# Fitting a nanobody to a PRC-barrel surface

A site that mixes hydrophobic side chains with charges of both signs poses a chemical problem: a binder must cover the nonpolar surface while compensating the polar groups it deprives of water. Here the site belongs to a PRC-barrel domain-containing protein from *Thermogymnomonas acidicola*. All structures and outcomes below are computed predictions, unverified by experiment.

Target sequence: MKKFVSDLLKKSVATSDGTVVGSVENLRIDQSSGELKSIVVQPTRGMKLLDPSTEGEFERDPDGRYLIPIALMRSFRDICVVDVKIQQKQ

Starting nanobody: QVQLVESGGGLVQAGGSLRLSCAASGNIFGLNIMGWYRQTPGSQRELVATINAYDGKYAGNTNYVDSVKGRFTISGDNAKNTVYLQMSSLKPEDTAVYYCNLDRLDTSYLEIDEYWGQGTQVTVSS

Backbone model:
């Protein structure tokens, strides 16, 4: 059965160990290629998402949402599982 | 439009090894999460292992259920569009039908697809 990537909208986003880190707020298309390259994640309050390769914080938009590359997704059936590290403030 | 063909199942004594193969045909670009699930009668399918491929290249991002860690290894062969499950130190509890699975996110057509193989029996005798 085929579904559209818009079905990802509002799904919970979690790490592989099951920690919920936010939800899919939007999808971002790369203008030059026309391809979906990132999901836009509304983070759980106080959550920082870190790129496992650089250990730096992922890019954020002006509203504080994270741009997470599609290549880091490990599952997208029921929830979106992503390969990210977390740091919870306070 | 993707077909999955499994092979490599069979009967093996406890402590032995088997290698399962899953060959994919058709368009594999985009994000592909390939892997293996297993099922015994009366139970739901359970995840065994997955490996991610992005634009047809397996990057080594793997995931395993705890009961197989250290015994099973999933890997991919980009040239053959094939994923392997190397199963070692097999136990009678590993007896199941093993299903190849592909969850695909097509980044160009913006579609999500799910594909399954027909399954291959693995039987581990004591």
């Amino acid at each position: 059965m085929k579904k559209f990537v818009s079905d990802l909208l509002k799904k919970s986003v979690a790490t592989s160990d099951g920690t919920v880190v936010g939800s899919v707020e939007n999808l971002r298309i790369d203008q030059s290629s026309g391809e979906l390259k990132s999901i836009v994640v509304q983070p759980t309050r106080g959550m920082k998402l870190l790129d496992p390769s650089t250990e730096g914080e992922f890019e954020r938009d002006p509203d504080g949402r994270y741009l997470i590359p599609i290549a880091l997704m490990r599952s997208f059936r029921d929830i979106c599982v992503v390969d990210v590290k977390i740091q919870q403030k306070q | 439009q993707v077909q999955l063909v499994e092979s490599g199942g069979g009967l093996v004594q406890a402590g032995g090894s088997l290698r399962l193969s899953c060959a994919a045909s058709g368009n594999i670009f985009g994000l592909n999460i390939m892997g293996w699930y297993r099922q015994t009668p009366g139970s739901q399918r359970e995840l065994v292992a997955t490996i991610n491929a992005y634009d047809g290249k397996y990057a080594g991002n793997t995931n395993y259920v705890d009961s197989v860690k250290g015994r099973f290894t999933i890997s991919g062969d980009n040239a053959k569009n094939t994923v392997y499950l190397q199963m070692s130190s097999l136990k009678p509890e590993d007896t199941a039908v093993y299903y190849c699975n592909l969850d695909r996110l097509d980044t160009s057509y913006l579609e999500i697809d799910e594909y399954w193989g027909q399954g291959t029996q693995v039987t581990v005798s004591s």

Numbering is sequential along each chain, not by an antibody scheme, and residues are the binder's unless assigned to the target. Initially, CDR3 hydrogen-bonds to the backbone of target Lys3, Val5 and Leu36, while CDR1 and CDR2 meet the target between Ile70 and Phe76. Each candidate is made from the running best and compared with it.

## Y54R/T107K/Y109G/E114D

Under Y54R/T107K/Y109G/E114D, predicted affinity goes down sharply. Tyr54 originally rests against target Ile70 and Ala71, and Thr107 hydrogen-bonds to target Glu35. Long cationic replacements may fit poorly there, but the candidate has no reliable pose to confirm this.

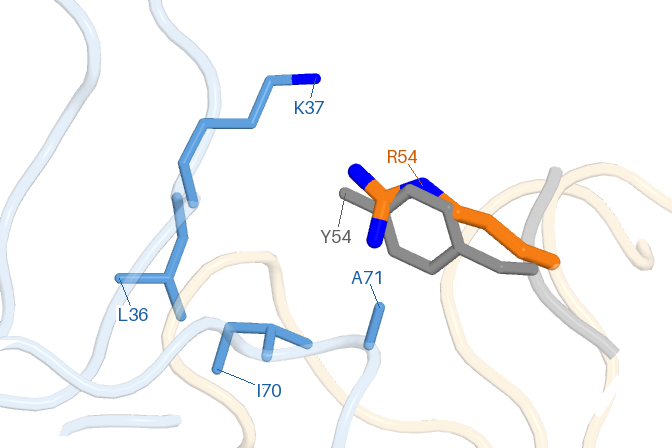
Y54R overlaid on the earlier pose near target Ile70 and Ala71, with the old side chain gray, the new orange and target residues blue. Each close-up shows one of several predicted models, with close polar atoms joined by dashes; only those that persist from model to model count as bonds in the text.

## L105M/S108Y

Assuming the binder acquires L105M/S108Y, the complex is expected to be more stable, and both mutations are carried forward. Met105 keeps target Val5 and Phe76 as partners and trades target Leu36 for Met73, while Leu110 picks up the released contact. Flexible methionine may fit this hydrophobic patch better, although Tyr108, grazing target Ser33 through Glu35, could also contribute.

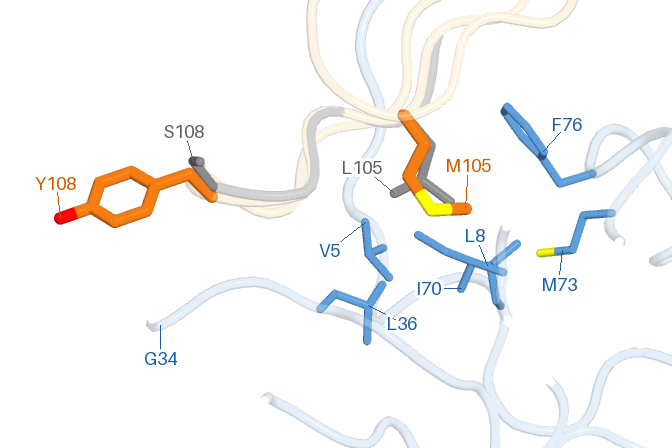
L105M/S108Y with target Val5, Gly34, Leu36, Met73 and Phe76.

## D55G/D103N/T107Q/D113E

After D55G/D103N/T107Q/D113E, the binder shows a large predicted loss in affinity and cannot be placed with confidence. Neutralizing Asp103 removes its salt bridge to target Arg77, and lengthening Thr107 may disturb hydrogen bonds to target Glu35 and Leu36. Neither effect is isolated.

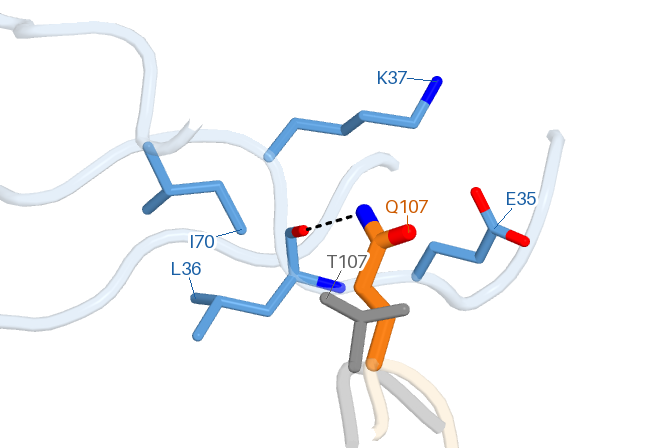
T107Q beside target Glu35 and Leu36.

## N101Q/D103W

The N101Q/D103W pair severely compromises modelled affinity, leaving the pose uncertain. Asn101 and Asp103 both make polar contacts with target Arg77, and enlarging them together plausibly crowds it.

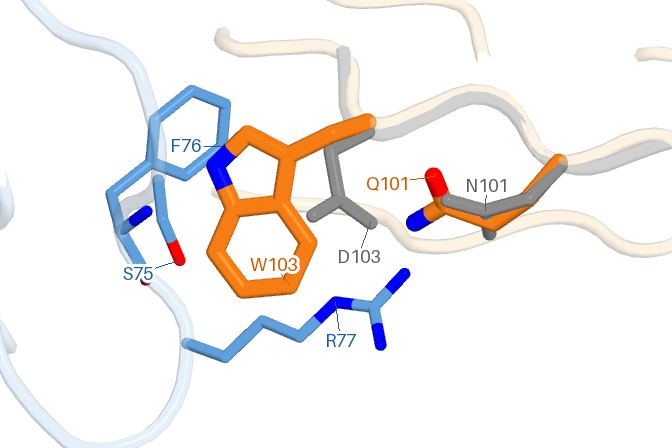
N101Q/D103W overlaid on the earlier pose near target Phe76 and Arg77.

## D103Y/D113W

With D103Y/D113W, the modelled complex seems more tightly bound, making this the running best. Tyr103 lies against target Phe76 and Arg77 without the former salt bridge, which is apparently dispensable. Trp113 packs against target Lys2, which aspartate only brushed, perhaps because indole offers a broad face to lysine's methylenes. Meanwhile, Asn52 shifts its hydrogen bond from the backbone of target Met73 to that of Arg74.

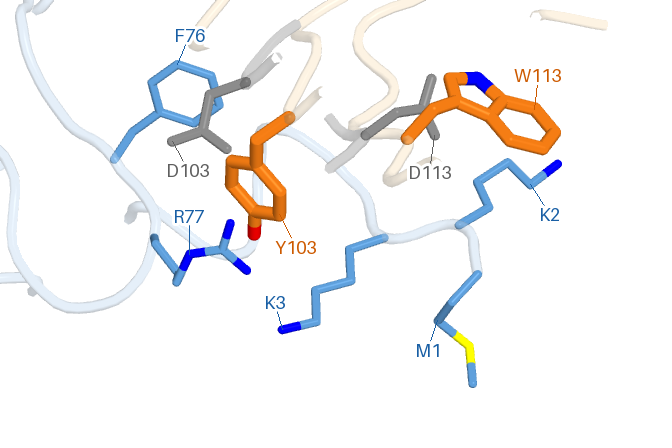
D103Y/D113W with target Lys2, Phe76 and Arg77.

## N52R/Y58G/Y103N/E114D

Taken as a whole, the N52R/Y58G/Y103N/E114D variant is predicted to bind more tightly than the running best, which it replaces. In CDR2, Arg52 hydrogen-bonds to the backbone of target Ala71, Leu72 and Met73 and forms a salt bridge with target Asp83. Its reach and multiple donors may outweigh repulsion from nearby target Arg74.

Asn103 adds a hydrogen bond to the backbone of target Phe76, Asp114 preserves a salt bridge to target Arg77, and position 58 has no lasting contact before or after. Asn103 and Asp114 each appeared in a rejected candidate, so a group's loss need not condemn every member.

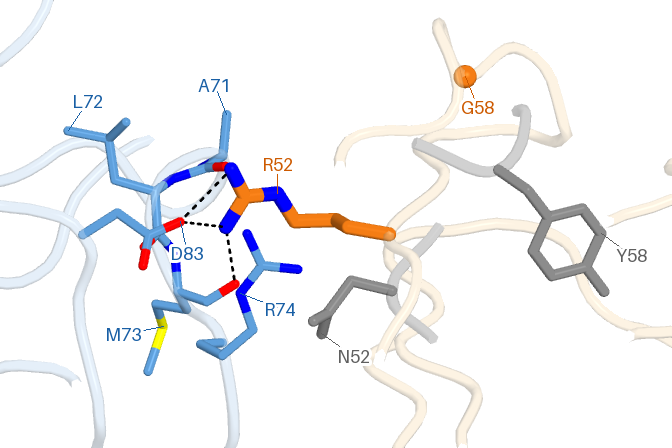
N52R/Y58G with target Ala71 through Arg74 and Asp83.

## R52Y/N101W/T107R/I112F

Under R52Y/N101W/T107R/I112F, computed affinity falls steeply, and no dependable pose emerges. Tyrosine cannot reproduce the Arg52 salt bridge, while bulky residues at 101 and 107 may disrupt hydrogen bonds to target Arg77 and Glu35. The part played by Phe112 is unknown.

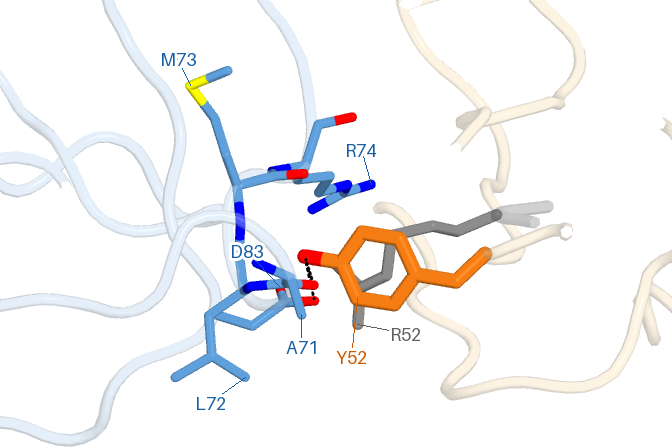
R52Y near target Ala71, Met73 and Asp83.

## R104V/Y108D/L110I/I112E

Assuming the binder acquires R104V/Y108D/L110I/I112E, the complex is predicted to be far less stable. Its geometry is unresolved, but Ile112 previously sits among target Phe4, Val5, Leu8 and Phe76, where burying a carboxylate would probably be costly.

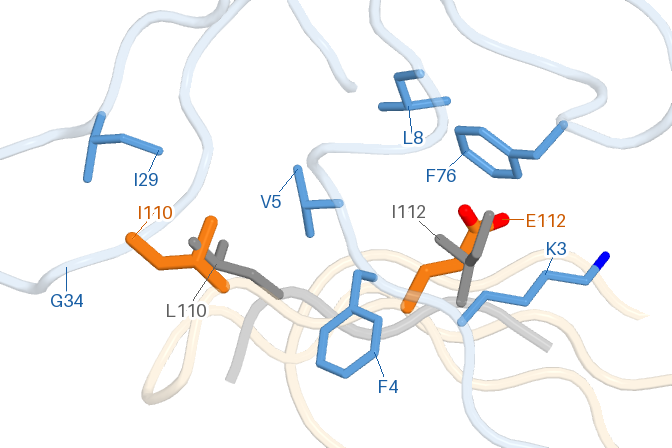
L110I/I112E with target Val5, Leu8, Ile29 and Phe76.

## E111Y/I112Y

After E111Y/I112Y, the binder shows a predicted gain in affinity, and both tyrosines are retained. Tyr111 gives up a salt bridge to target Lys2 but still packs against it and target Phe4. Tyr112 keeps isoleucine's hydrophobic neighbors and backbone hydrogen bond to target Lys3. No new partner explains the gain; the rings may simply cover the same surface more fully.

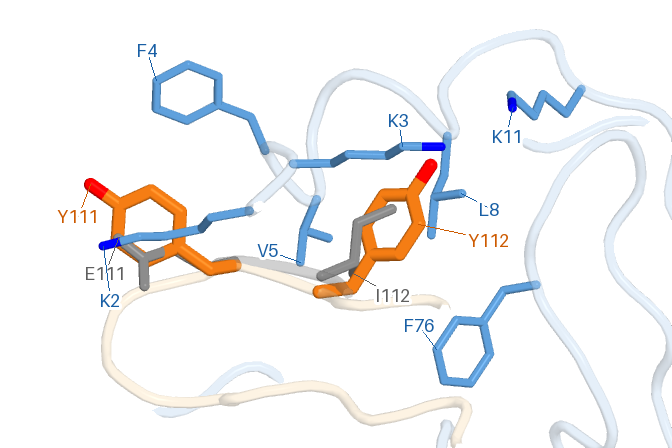
E111Y/I112Y with target Lys2, Phe4, Leu8 and Phe76.

## R52M/N101R/L110T/Y115I

The R52M/N101R/L110T/Y115I mutations greatly compromise predicted affinity and yield no trustworthy pose. Methionine lacks the donors of Arg52, Arg101 may repel target Arg77, and Thr110 offers less nonpolar surface to target Val5, Ile29 and Leu36. Any of these could contribute.

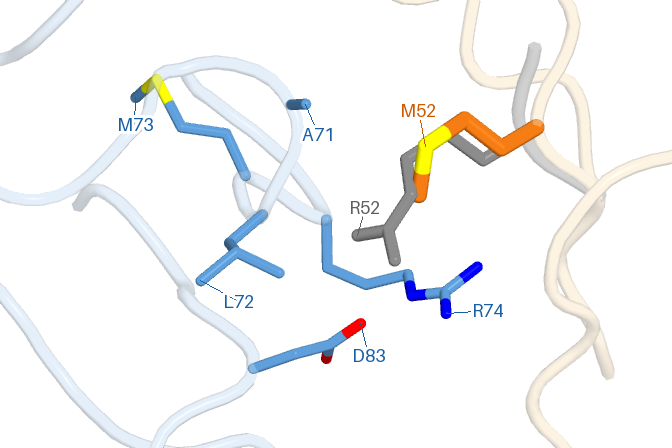
R52M overlaid on the earlier pose near target Leu72 and Asp83.

## T50I/N103Q

With T50I/N103Q, the modelled complex seems much more loosely bound. In CDR2, Ile50 replaces a hydrogen bond to target Arg74 with packing, and framework Asn61 loses its backbone bond to that arginine. Gln103 adds hydrogen bonds to target Ser75 and Arg77, yet these evidently do not compensate. The cost may lie in depriving target Arg74 of polar partners, or in accommodating the longer glutamine.

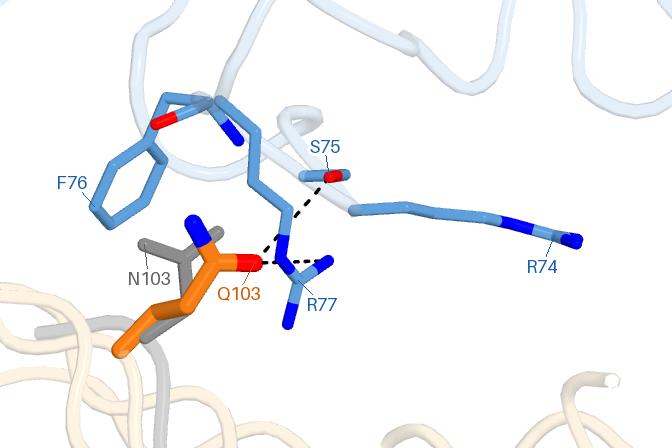
N103Q beside target Ser75, Phe76 and Arg77.

## T107I/L110I/Y111A/Y112S

The T107I/L110I/Y111A/Y112S variant is expected to bind far less tightly than the running best. No clear pose results, but shrinking both tyrosines probably strips packing from target Phe4 and its neighbors, and Ile107 lacks a hydroxyl for target Glu35.

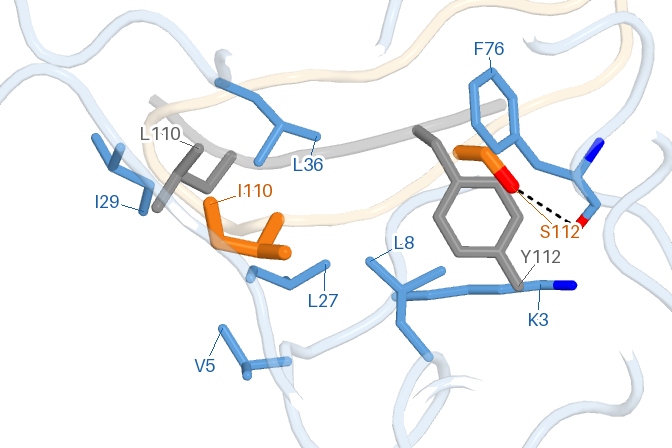
L110I/Y112S with target Val5, Leu8, Ile29 and Phe76.

## L31M/R52L/Y111Q/Y112D

Under L31M/R52L/Y111Q/Y112D, predicted affinity drops heavily, and the binder's placement becomes doubtful. Likely reasons are the loss of the Arg52 polar network and, again, an acid at 112 facing hydrophobic target residues.

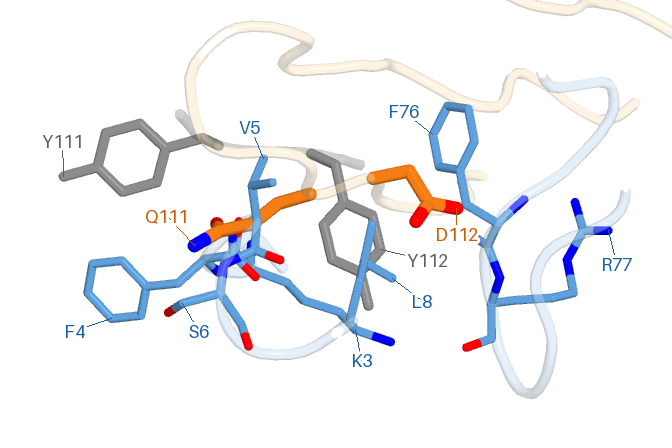
Y111Q/Y112D overlaid on the earlier pose near target Phe4, Val5 and Leu8.

## I33A/Y108P

Assuming the binder acquires I33A/Y108P, the computed complex is much less stable, with no well-defined pose. Alanine may leave a gap where Ile33 of CDR1 meets target Arg74 and Phe76. Proline removes the ring resting on target Glu35 and could distort CDR3.

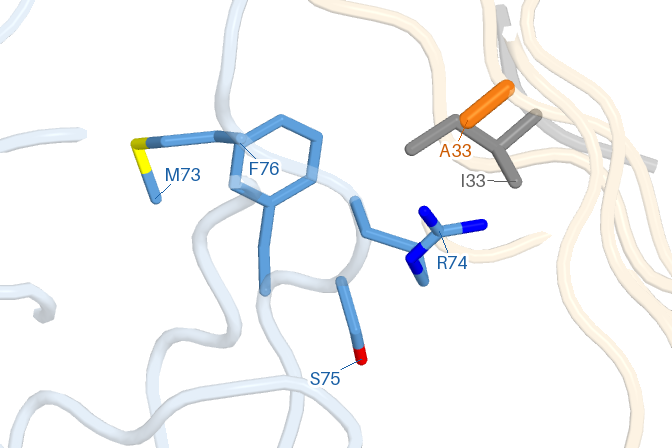
I33A beside target Arg74 and Phe76.

## F29Q/R52Q/Y54W/Y115N

After F29Q/R52Q/Y54W/Y115N, the binder shows a large loss in predicted affinity, and its new contacts cannot be assigned. Phe29 and Tyr115 had little contact to lose, so suspicion falls on neutral Gln52, unable to form a salt bridge with target Asp83, or on bulkier Trp54 near target Ile70 and Ala71.

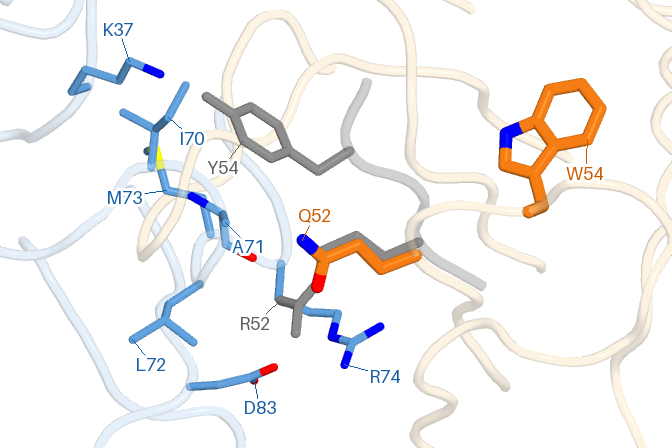
R52Q/Y54W overlaid on the earlier pose near target Ile70, Ala71 and Asp83.

## Y108F/Y111V

The Y108F/Y111V pair leaves predicted affinity about level, and the running best stands. Phe108 still contacts target Glu35, now with Gly34, and Val111 still meets target Lys2 and Phe4. Neither the hydroxyl at 108 nor the ring at 111 appears essential.

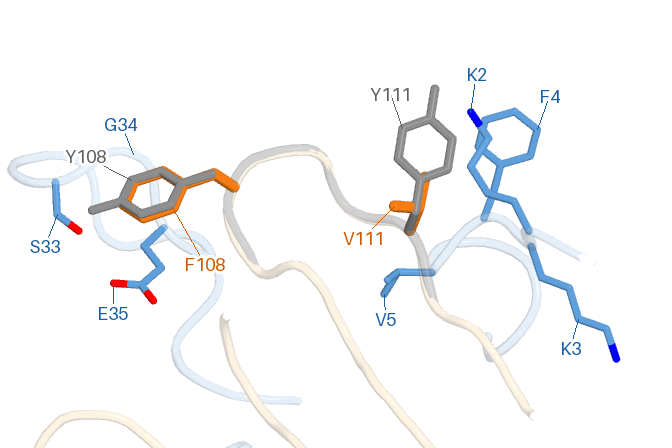
Y108F/Y111V with target Lys2, Phe4, Gly34 and Glu35.

## F29R/Y111W

With F29R/Y111W, the modelled complex seems about as tightly bound, and the mutations are not adopted. Position 29 in CDR1 remains without a steady partner. Trp111 extends its packing to target Lys3 with no evident net benefit, suggesting a position tolerant of size.

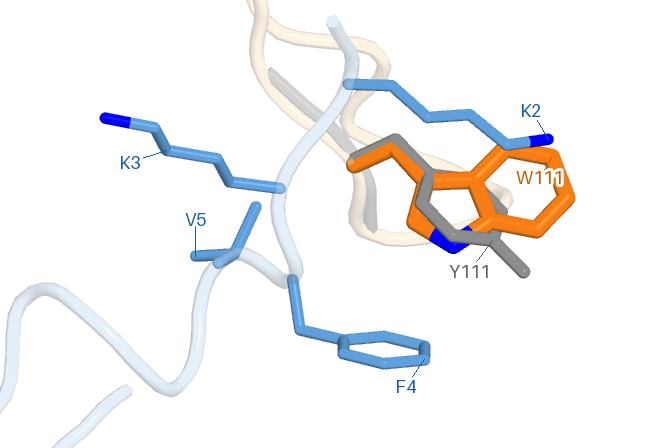
Y111W beside target Lys2, Lys3 and Phe4.

## N103Q/M105I

The N103Q/M105I variant is predicted to bind far less tightly, without a convincing pose. Branched isoleucine may fit poorly where Met105 meets target Val5, Ile70 and Phe76. Gln103 has now accompanied two large losses, making it suspect too, though it is never tested alone.

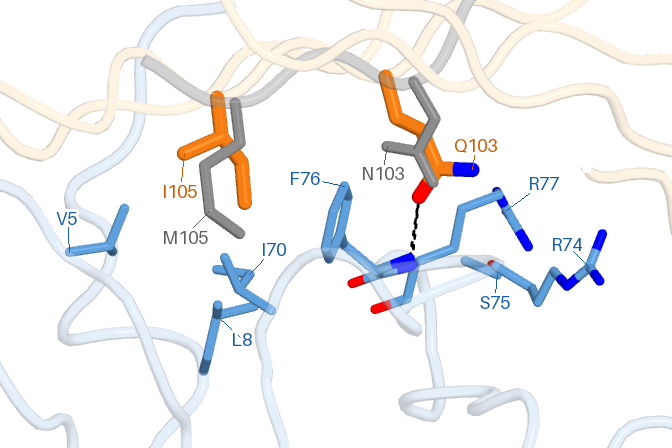
N103Q/M105I with target Val5, Ile70, Phe76 and Arg77.

## The combined mutations

The overall best design is the one reached with E111Y/I112Y. It differs from the start by N52R/Y58G/D103N/L105M/S108Y/E111Y/I112Y/D113W/E114D and is predicted to bind far better, through a confidently modelled interface.

Final sequence: QVQLVESGGGLVQAGGSLRLSCAASGNIFGLNIMGWYRQTPGSQRELVATIRAYDGKGAGNTNYVDSVKGRFTISGDNAKNTVYLQMSSLKPEDTAVYYCNLNRMDTYYLYYWDYWGQGTQVTVSS

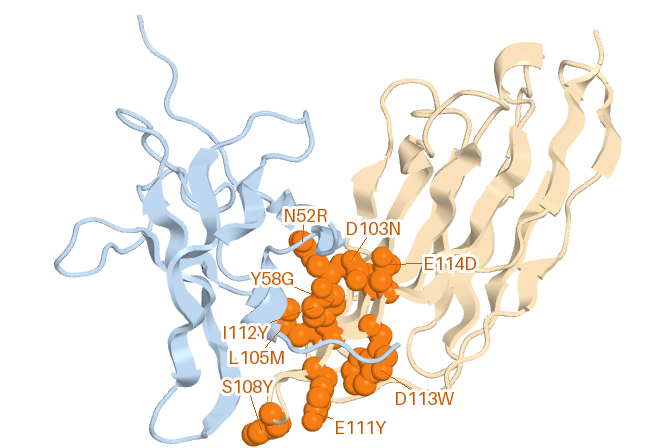
The final complex, with the target pale blue, the binder pale orange and side chains that differ from the start as orange spheres.

The predictions favor a CDR3 that covers the hydrophobic surface around target Val5 and Phe76 with Met105, Leu110 and Tyr112, while positions 107, 110 and 112 pair with the target backbone. Leu31, Ile33 and Tyr54 extend this packing. Around it, they favor polar groups of suitable reach: Arg52 for the target backbone and Asp83, Thr50 for target Arg74, Thr107 for target Glu35, Asn103 for the backbone of target Phe76, and Asn101 and Asp114 for target Arg77.

There is latitude at 108, which accepts tyrosine or phenylalanine, and at 111, which accepts valine, tyrosine or tryptophan. The predictions disfavor acidic or very small residues at 112, replacement of Arg52, Thr107 or Leu110, enlargement of Asn101, and glutamine at 103. Because every candidate combines mutations, these preferences remain inferences about individual positions.